The target was immunity protein 50 from Eubacteriales, possibly a single domain of the whole protein. Immunity proteins typically protect toxin-producing bacteria from their own toxins.

Target sequence: MFEGIDNAVVIKNIFGDKNVFEKAELINVNWQMIDSRIELSILVHDEPTKVPKKWGVFESVYVRLEFYGLNYLRIDVKEDKPRIEKFTMQSNSDKYCCKISMSDEQEIQCTFEVARIQNIKPFVDKQ

The binder was a nanobody, a single antibody domain that holds its target mainly through three loops, CDR1 to CDR3.

Starting nanobody: QVQLVESGGGLVQAGGSLRLSCAASGRTDTIVSMGWFRQAQGKEREFVATIFLSGGTTYYTNSVKGRFTISRDDATNTVYLQMNSLKPEDTAIYYCAAAEYLGIDDYNEPENYDYWGQGTQVTVSS

Residues are numbered sequentially along each chain, not by an antibody scheme. Every structure and every ranking described here was computed; no binding was measured.

The target site combined a helix carrying V9, V10, N13 and I14, a loop with V51 and P52 next to K54, and strands presenting R64, R116 and Q118. In the starting design, CDR3 did most of the work. Y101 rested on N13, I14, V51 and P52, while D105 formed a salt bridge with R64 and hydrogen bonds with Q118. CDR1 met the helix through T30 and V32, and CDR2 reached N7 through F52 and S54.

**Mutant 1: Y101->R and G103->V**

This mutant carried two CDR3 edits, Y101->R and G103->V. It ranked far worse than the starting design, which remained the best design so far. Y101 had covered N13, I14, V51 and P52, and G103 had lain lightly against N7, Q118, N119 and I120. The model placed the mutant without confidence, so its new contacts could not be read. Arginine probably suited the partly nonpolar patch under Y101 poorly, though the share of each edit was unknown.

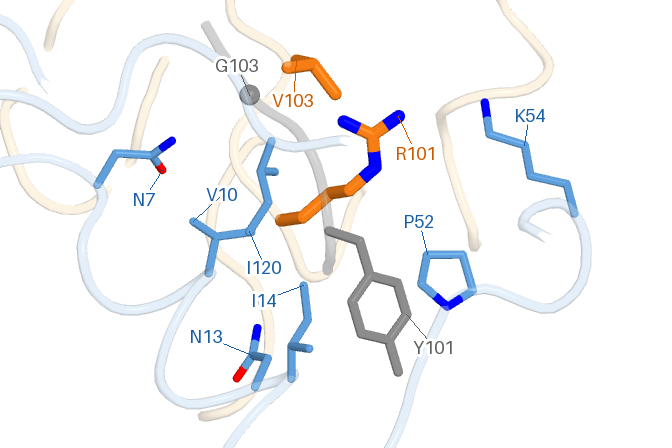
Y101->R and G103->V near target residues N13, I14, P52 and I120, with the mutant laid onto the earlier pose (old side chains gray, new ones orange, target blue). Only one of the repeated predictions is pictured each time, with dashes for its possible hydrogen bonds; only those that persist from model to model count as bonds in the text.

**Mutant 2: F52->D and D105->S**

Here F52->D in CDR2 was joined by D105->S in CDR3. The pair was predicted to impair binding severely, and the starting design was kept. F52 had sat against N7, and D105 had paired with R64 and Q118. No reliable pose emerged for the mutant. Serine carries no charge and so could not replace the salt bridge to R64, a likely part of the loss, but F52->D was not tested separately.

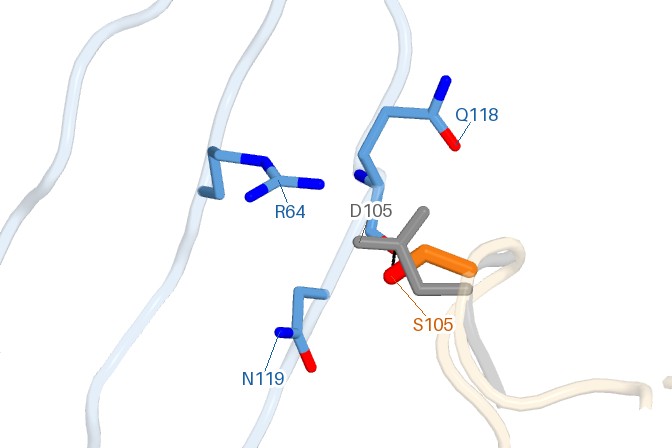
D105->S, shown with target residues R64, Q118 and N119.

**Mutant 3: Y101->V and D105->I**

Two CDR3 positions changed, Y101->V and D105->I. The mutant was a far poorer predicted binder than the starting design, which again stayed in place. Its pose was too uncertain to compare contacts. Valine is smaller than tyrosine and lacks its ring, and isoleucine cannot form a salt bridge with R64. Either loss could have contributed, and the pair did not separate them.

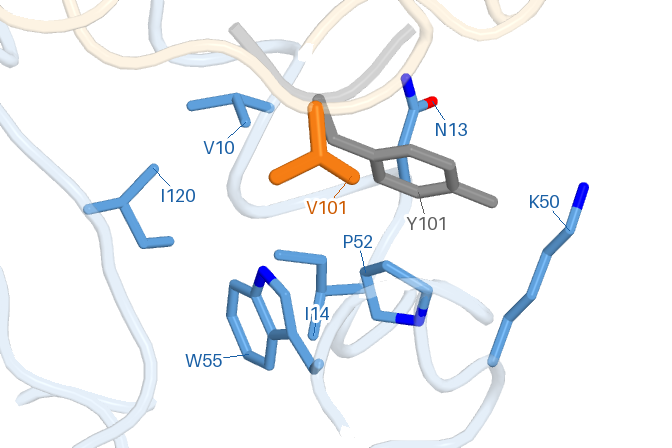
Y101->V beside target residues N13, I14, K50 and P52.

**Mutant 4: E100->V**

The only edit was E100->V, in CDR3. This mutant ranked better than the starting design and became the best design so far. Residue 100 held N13 through a backbone hydrogen bond, and V100 kept it, which fits a bond that does not depend on the side chain. T30 lost its packing against N13, so the listed contacts did not explain the gain.

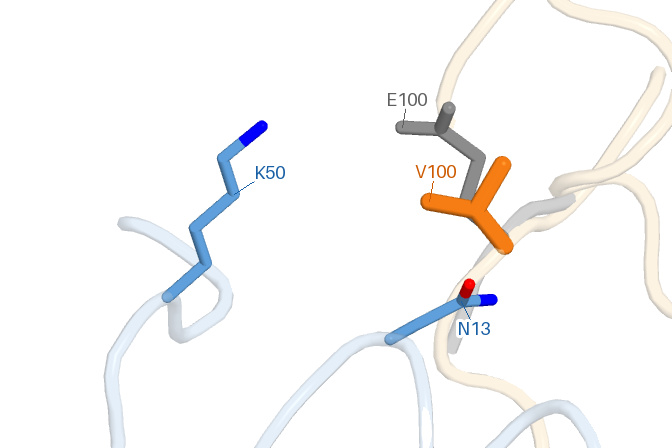
E100->V, shown with target residues N13 and K50.

**Mutant 5: L53->W and I104->Y**

L53->W in CDR2 was combined with I104->Y in CDR3. The mutant was predicted to bind better than the E100->V design and was carried forward. W53, like L53 before it, had no lasting contact with the target. Y104 kept the contacts of I104 with N7, R116 and Q118 and added a hydrogen bond to D6. S54 also bonded to D6, T30 regained its packing on N13, and D105 touched N119. Tyrosine's polar hydroxyl, absent from isoleucine, probably helped at D6, but L53->W could not be ruled out as a contributor.

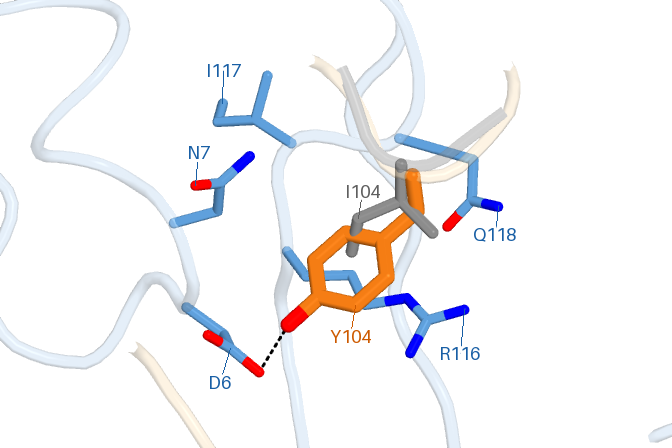
I104->Y, shown with target residues D6, N7, R116 and Q118.

**Mutant 6: S54->Y and Y101->W**

This mutant paired S54->Y in CDR2 with Y101->W in CDR3. It ranked worse than the best design so far and was set aside. S54 had hydrogen-bonded to D6 and to the backbone of N7; Y54 lay against V9 instead. W101 held I14 and P52 and reached W55, but let go of N13 and V51. Y104 lost its bond to D6 as well. The bulkier side chains probably fitted less well here, though the edits were not separated.

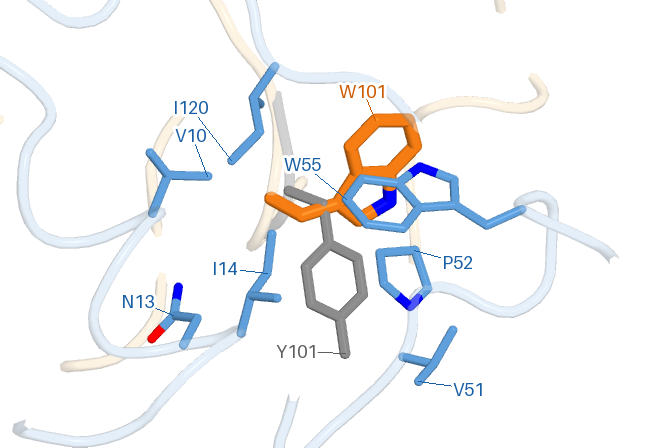
Y101->W beside target residues N13, I14, V51, P52 and W55.

**Mutant 7: D29->I and S54->T**

The edits were D29->I in CDR1 and S54->T in CDR2. Together they made a poorer predicted binder, and the best design so far was unchanged. I29 gained packing on N13, where D29 had only grazed V9, while T30 moved its packing from N13 to V9. T54 lost both hydrogen bonds of S54 and merely brushed D6. Threonine can also hydrogen-bond, so its extra bulk may have been the problem.

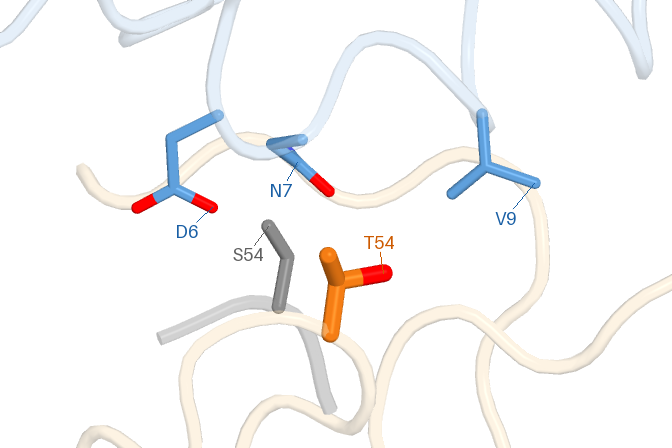
S54->T, shown with target residues D6, N7 and V9.

**Mutant 8: M34->V and L102->S**

M34->V in CDR1 was tested with L102->S in CDR3. The mutant ranked better and became the best design so far. Neither M34 nor V34 had a stable contact with the target, and residue 102 kept its backbone hydrogen bond to N7. The one listed gain was packing of Y101 on K50. That was too little to explain the result or to divide the credit.

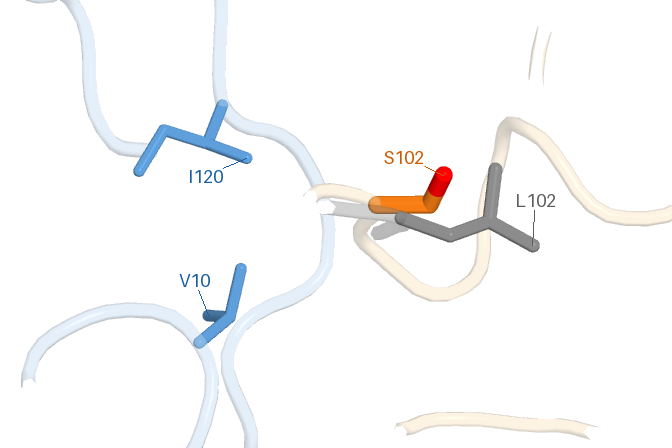
L102->S, shown with target residues V10 and I120.

**Mutant 9: G103->D and E111->D**

Both edits lay in CDR3: G103->D and E111->D. The mutant was predicted to bind worse than the best design so far, which was retained. D103 gained hydrogen bonds to N119 and to the backbone of I120, while D111 stayed as slightly in touch with K54 as E111 had been. Elsewhere, T30 lost N13, Y101 lost V51 and S102 lost its bond to N7. A side chain at position 103 may have gained its own contacts at the expense of its neighbors'.

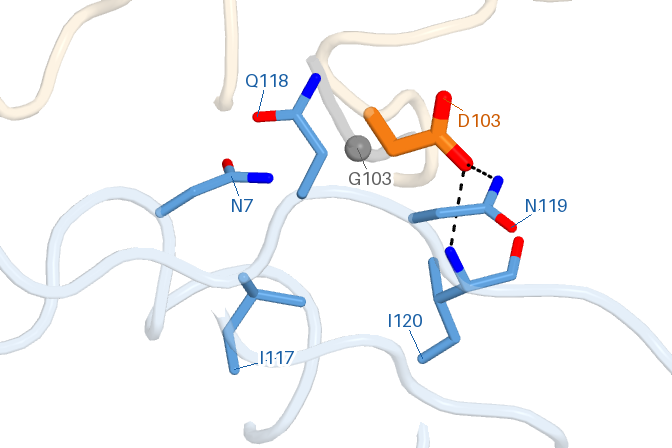
G103->D, shown with target residues N7, Q118, N119 and I120.

**Mutant 10: G55->S and N108->D**

G55->S in CDR2 came together with N108->D in CDR3. This was a better predicted binder than its parent and became the best design so far. S55 had only light contact with D6 and R116, where G55 had lightly met D6 alone. Position 108 had no lasting contact before or after. The interface therefore gave little reason for the gain, and neither edit could be credited.

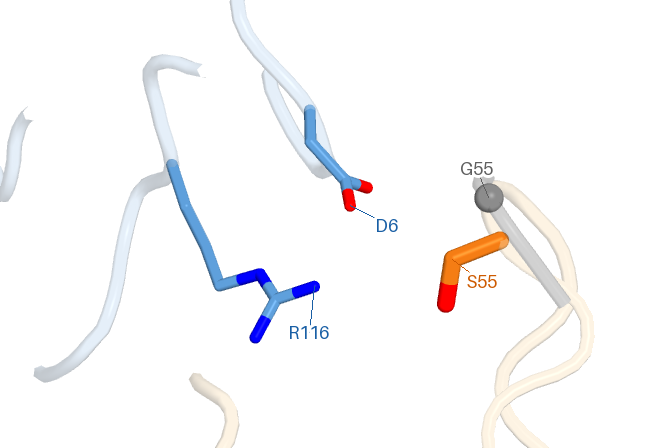
G55->S, shown with target residues D6 and R116.

**Mutant 11: G103->R**

G103->R was a single CDR3 edit. It was predicted to impair binding strongly, so the best design so far stood. G103 had lain close to N7, I117, Q118, N119 and I120, and the arginine mutant had no trustworthy pose. With no other edit present, the drop belonged to this one. A long, charged side chain was probably too large for so tight a spot.

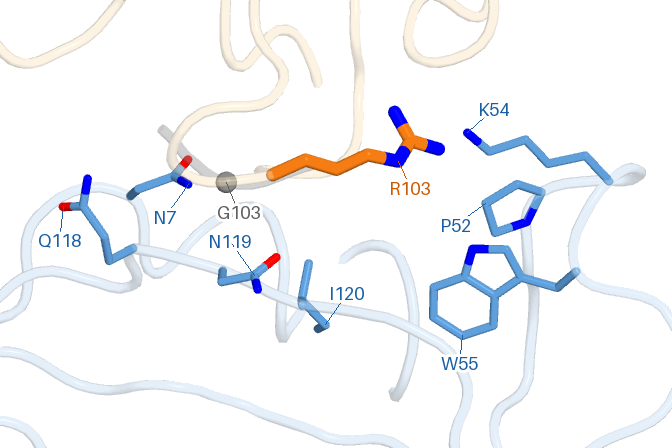
G103->R near target residues N7, Q118, N119 and I120, with the mutant laid onto the earlier pose.

**Mutant 12: V34->M and N112->D**

V34->M restored the original CDR1 residue, and N112->D altered CDR3. The mutant ranked far worse and was not carried forward. Position 34 still had no stable target contact. N112 had hydrogen-bonded to K54, whereas D112 only skimmed it, and Y101 lost V51. Aspartate's negative charge might have been expected to suit K54, yet no salt bridge was modelled. The lost contacts only partly accounted for so large a drop.

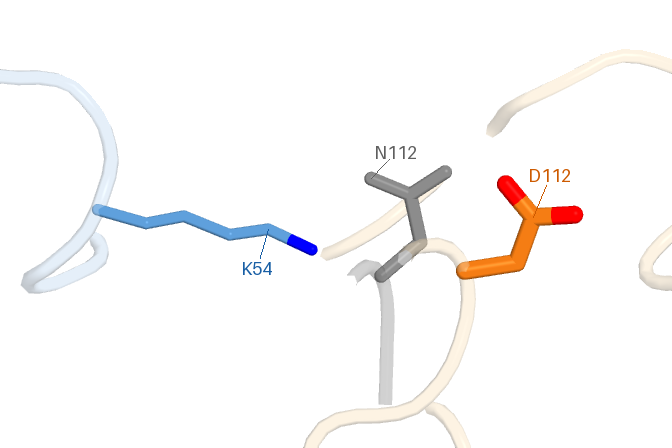
N112->D, shown with target residue K54.

**Mutant 13: S55->N and Y104->N**

S55->N in CDR2 accompanied Y104->N in CDR3. The pair ranked worse than the best design so far, which was kept. N55 gained a hydrogen bond to D6 and packing against it. N104 bonded to N7 and stayed on R116 and Q118, but lost D6. The bonds from S54 to D6 and from S102 to N7 also disappeared. Asparagine lacks tyrosine's broad ring, which may have cost more than N55 returned.

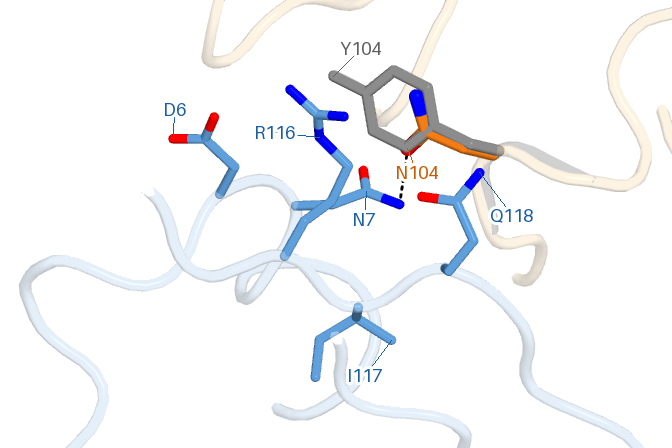
Y104->N, shown with target residues D6, N7, R116 and Q118.

**Mutant 14: D106->V and E111->N**

Two acidic CDR3 residues were replaced, through D106->V and E111->N. The result was a far poorer predicted binder, and the best design so far remained. D106 had lightly met N119 and I120, and E111 had held K54 through a backbone hydrogen bond. The mutant's pose was unreliable. Loss of negative charge near K54 may have mattered, but the effects of the two edits could not be told apart.

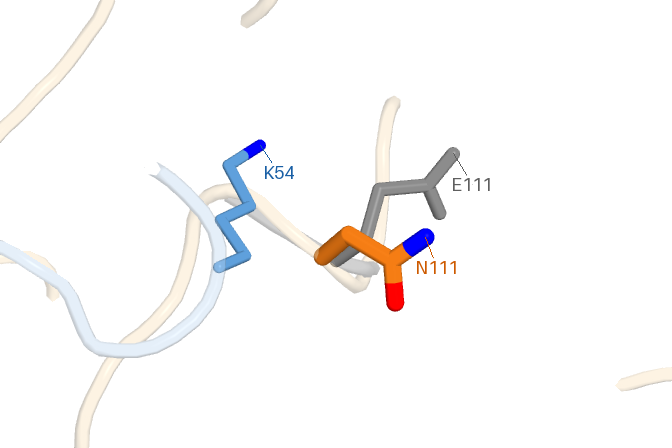
E111->N near target residue K54, with the mutant laid onto the earlier pose.

**Mutant 15: V32->R and Y104->R**

Arginine entered at two positions, through V32->R in CDR1 and Y104->R in CDR3. The mutant was predicted to bind much worse, leaving the best design so far in place. V32 had packed on N7 and V10, and Y104 had bonded to D6 and covered N7, R116 and Q118. No dependable pose was obtained. A charged side chain probably suited nonpolar V10 poorly, and another near R116 may have been repelled.

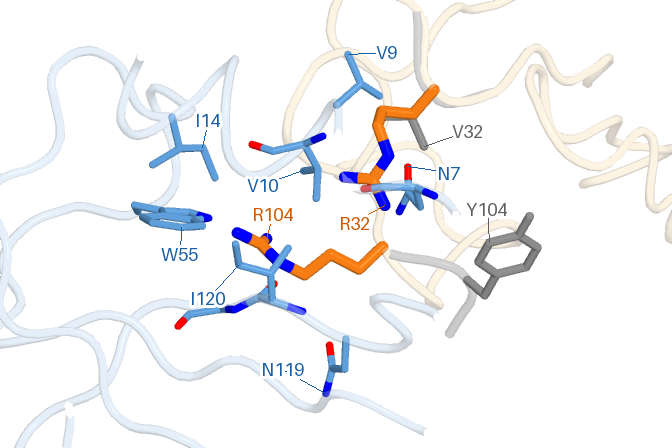
V32->R and Y104->R near target residues N7, V10 and N119, with the mutant laid onto the earlier pose.

**Mutant 16: S55->V and D105->K**

S55->V in CDR2 was paired with D105->K in CDR3. The mutant ranked far worse than the best design so far, which was not replaced. V55 packed on D6, but K105 lost the salt bridge to R64 and kept only its backbone bond to Q118 and its contact with N119. V32 and S102 lost contacts with N7, and Y101 lost V51. Lysine would be expected to repel R64, a probable cause of much of the drop.

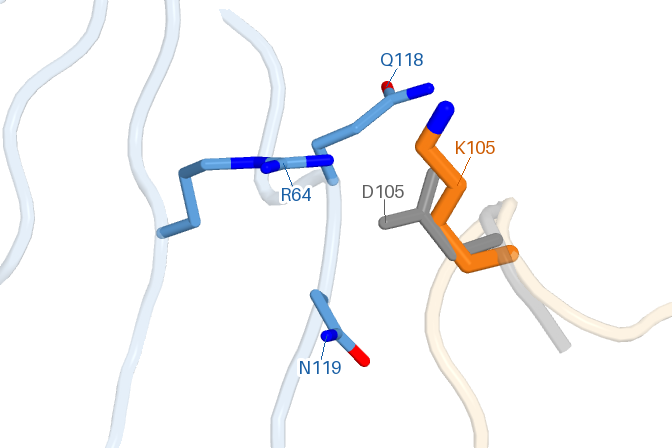
D105->K, shown with target residues R64, Q118 and N119.

**The design that stood at the end**

The overall best was the mutant that added G55->S and N108->D. It also carried E100->V, L53->W, I104->Y, M34->V and L102->S, and it ranked far better than the starting design.

Best design: QVQLVESGGGLVQAGGSLRLSCAASGRTDTIVSVGWFRQAQGKEREFVATIFWSSGTTYYTNSVKGRFTISRDDATNTVYLQMNSLKPEDTAIYYCAAAVYSGYDDYDEPENYDYWGQGTQVTVSS

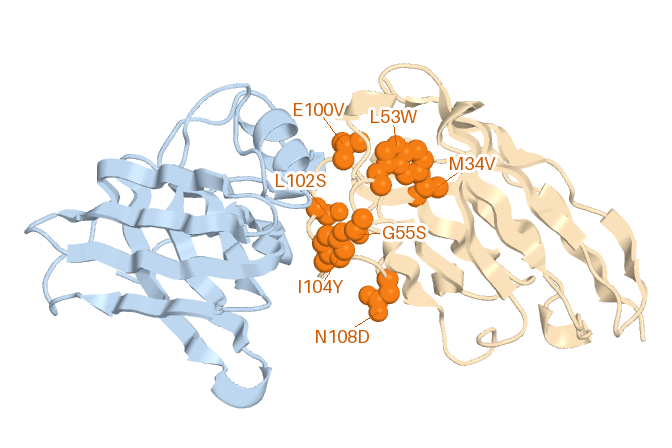
The whole complex, with the target pale blue, the binder pale orange and the side chains that differ from the start as orange spheres.

**What this target wants from a binder**

The predictions favored an acidic residue at binder position 105, facing R64 and Q118. Serine, isoleucine and lysine there all ranked far worse, though always beside a second edit. They favored tyrosine at 101, over N13, I14 and the K50 to P52 loop; arginine, valine and tryptophan all did worse, again in pairs. Tyrosine also looked best at 104, where it met D6, N7, R116 and Q118.

Glycine was favored at 103. Arginine failed there alone, and valine and aspartate did poorly in pairs, so side chains are best avoided at that position. Small serine suited position 54, near D6, and asparagine suited 112, near K54. A small nonpolar residue at 32 fitted V10, whereas arginine was part of a failed pair. Glutamate at 111 was the safer choice, on less certain evidence.

Positions 100 and 102 held N13 and N7 through their backbones, which left their side chains freer to change. Valine at 100 was a gain on its own. The benefits of the edits at 34, 53, 55, 102 and 108 remained unassigned, because each arrived with a partner and the contacts explained little.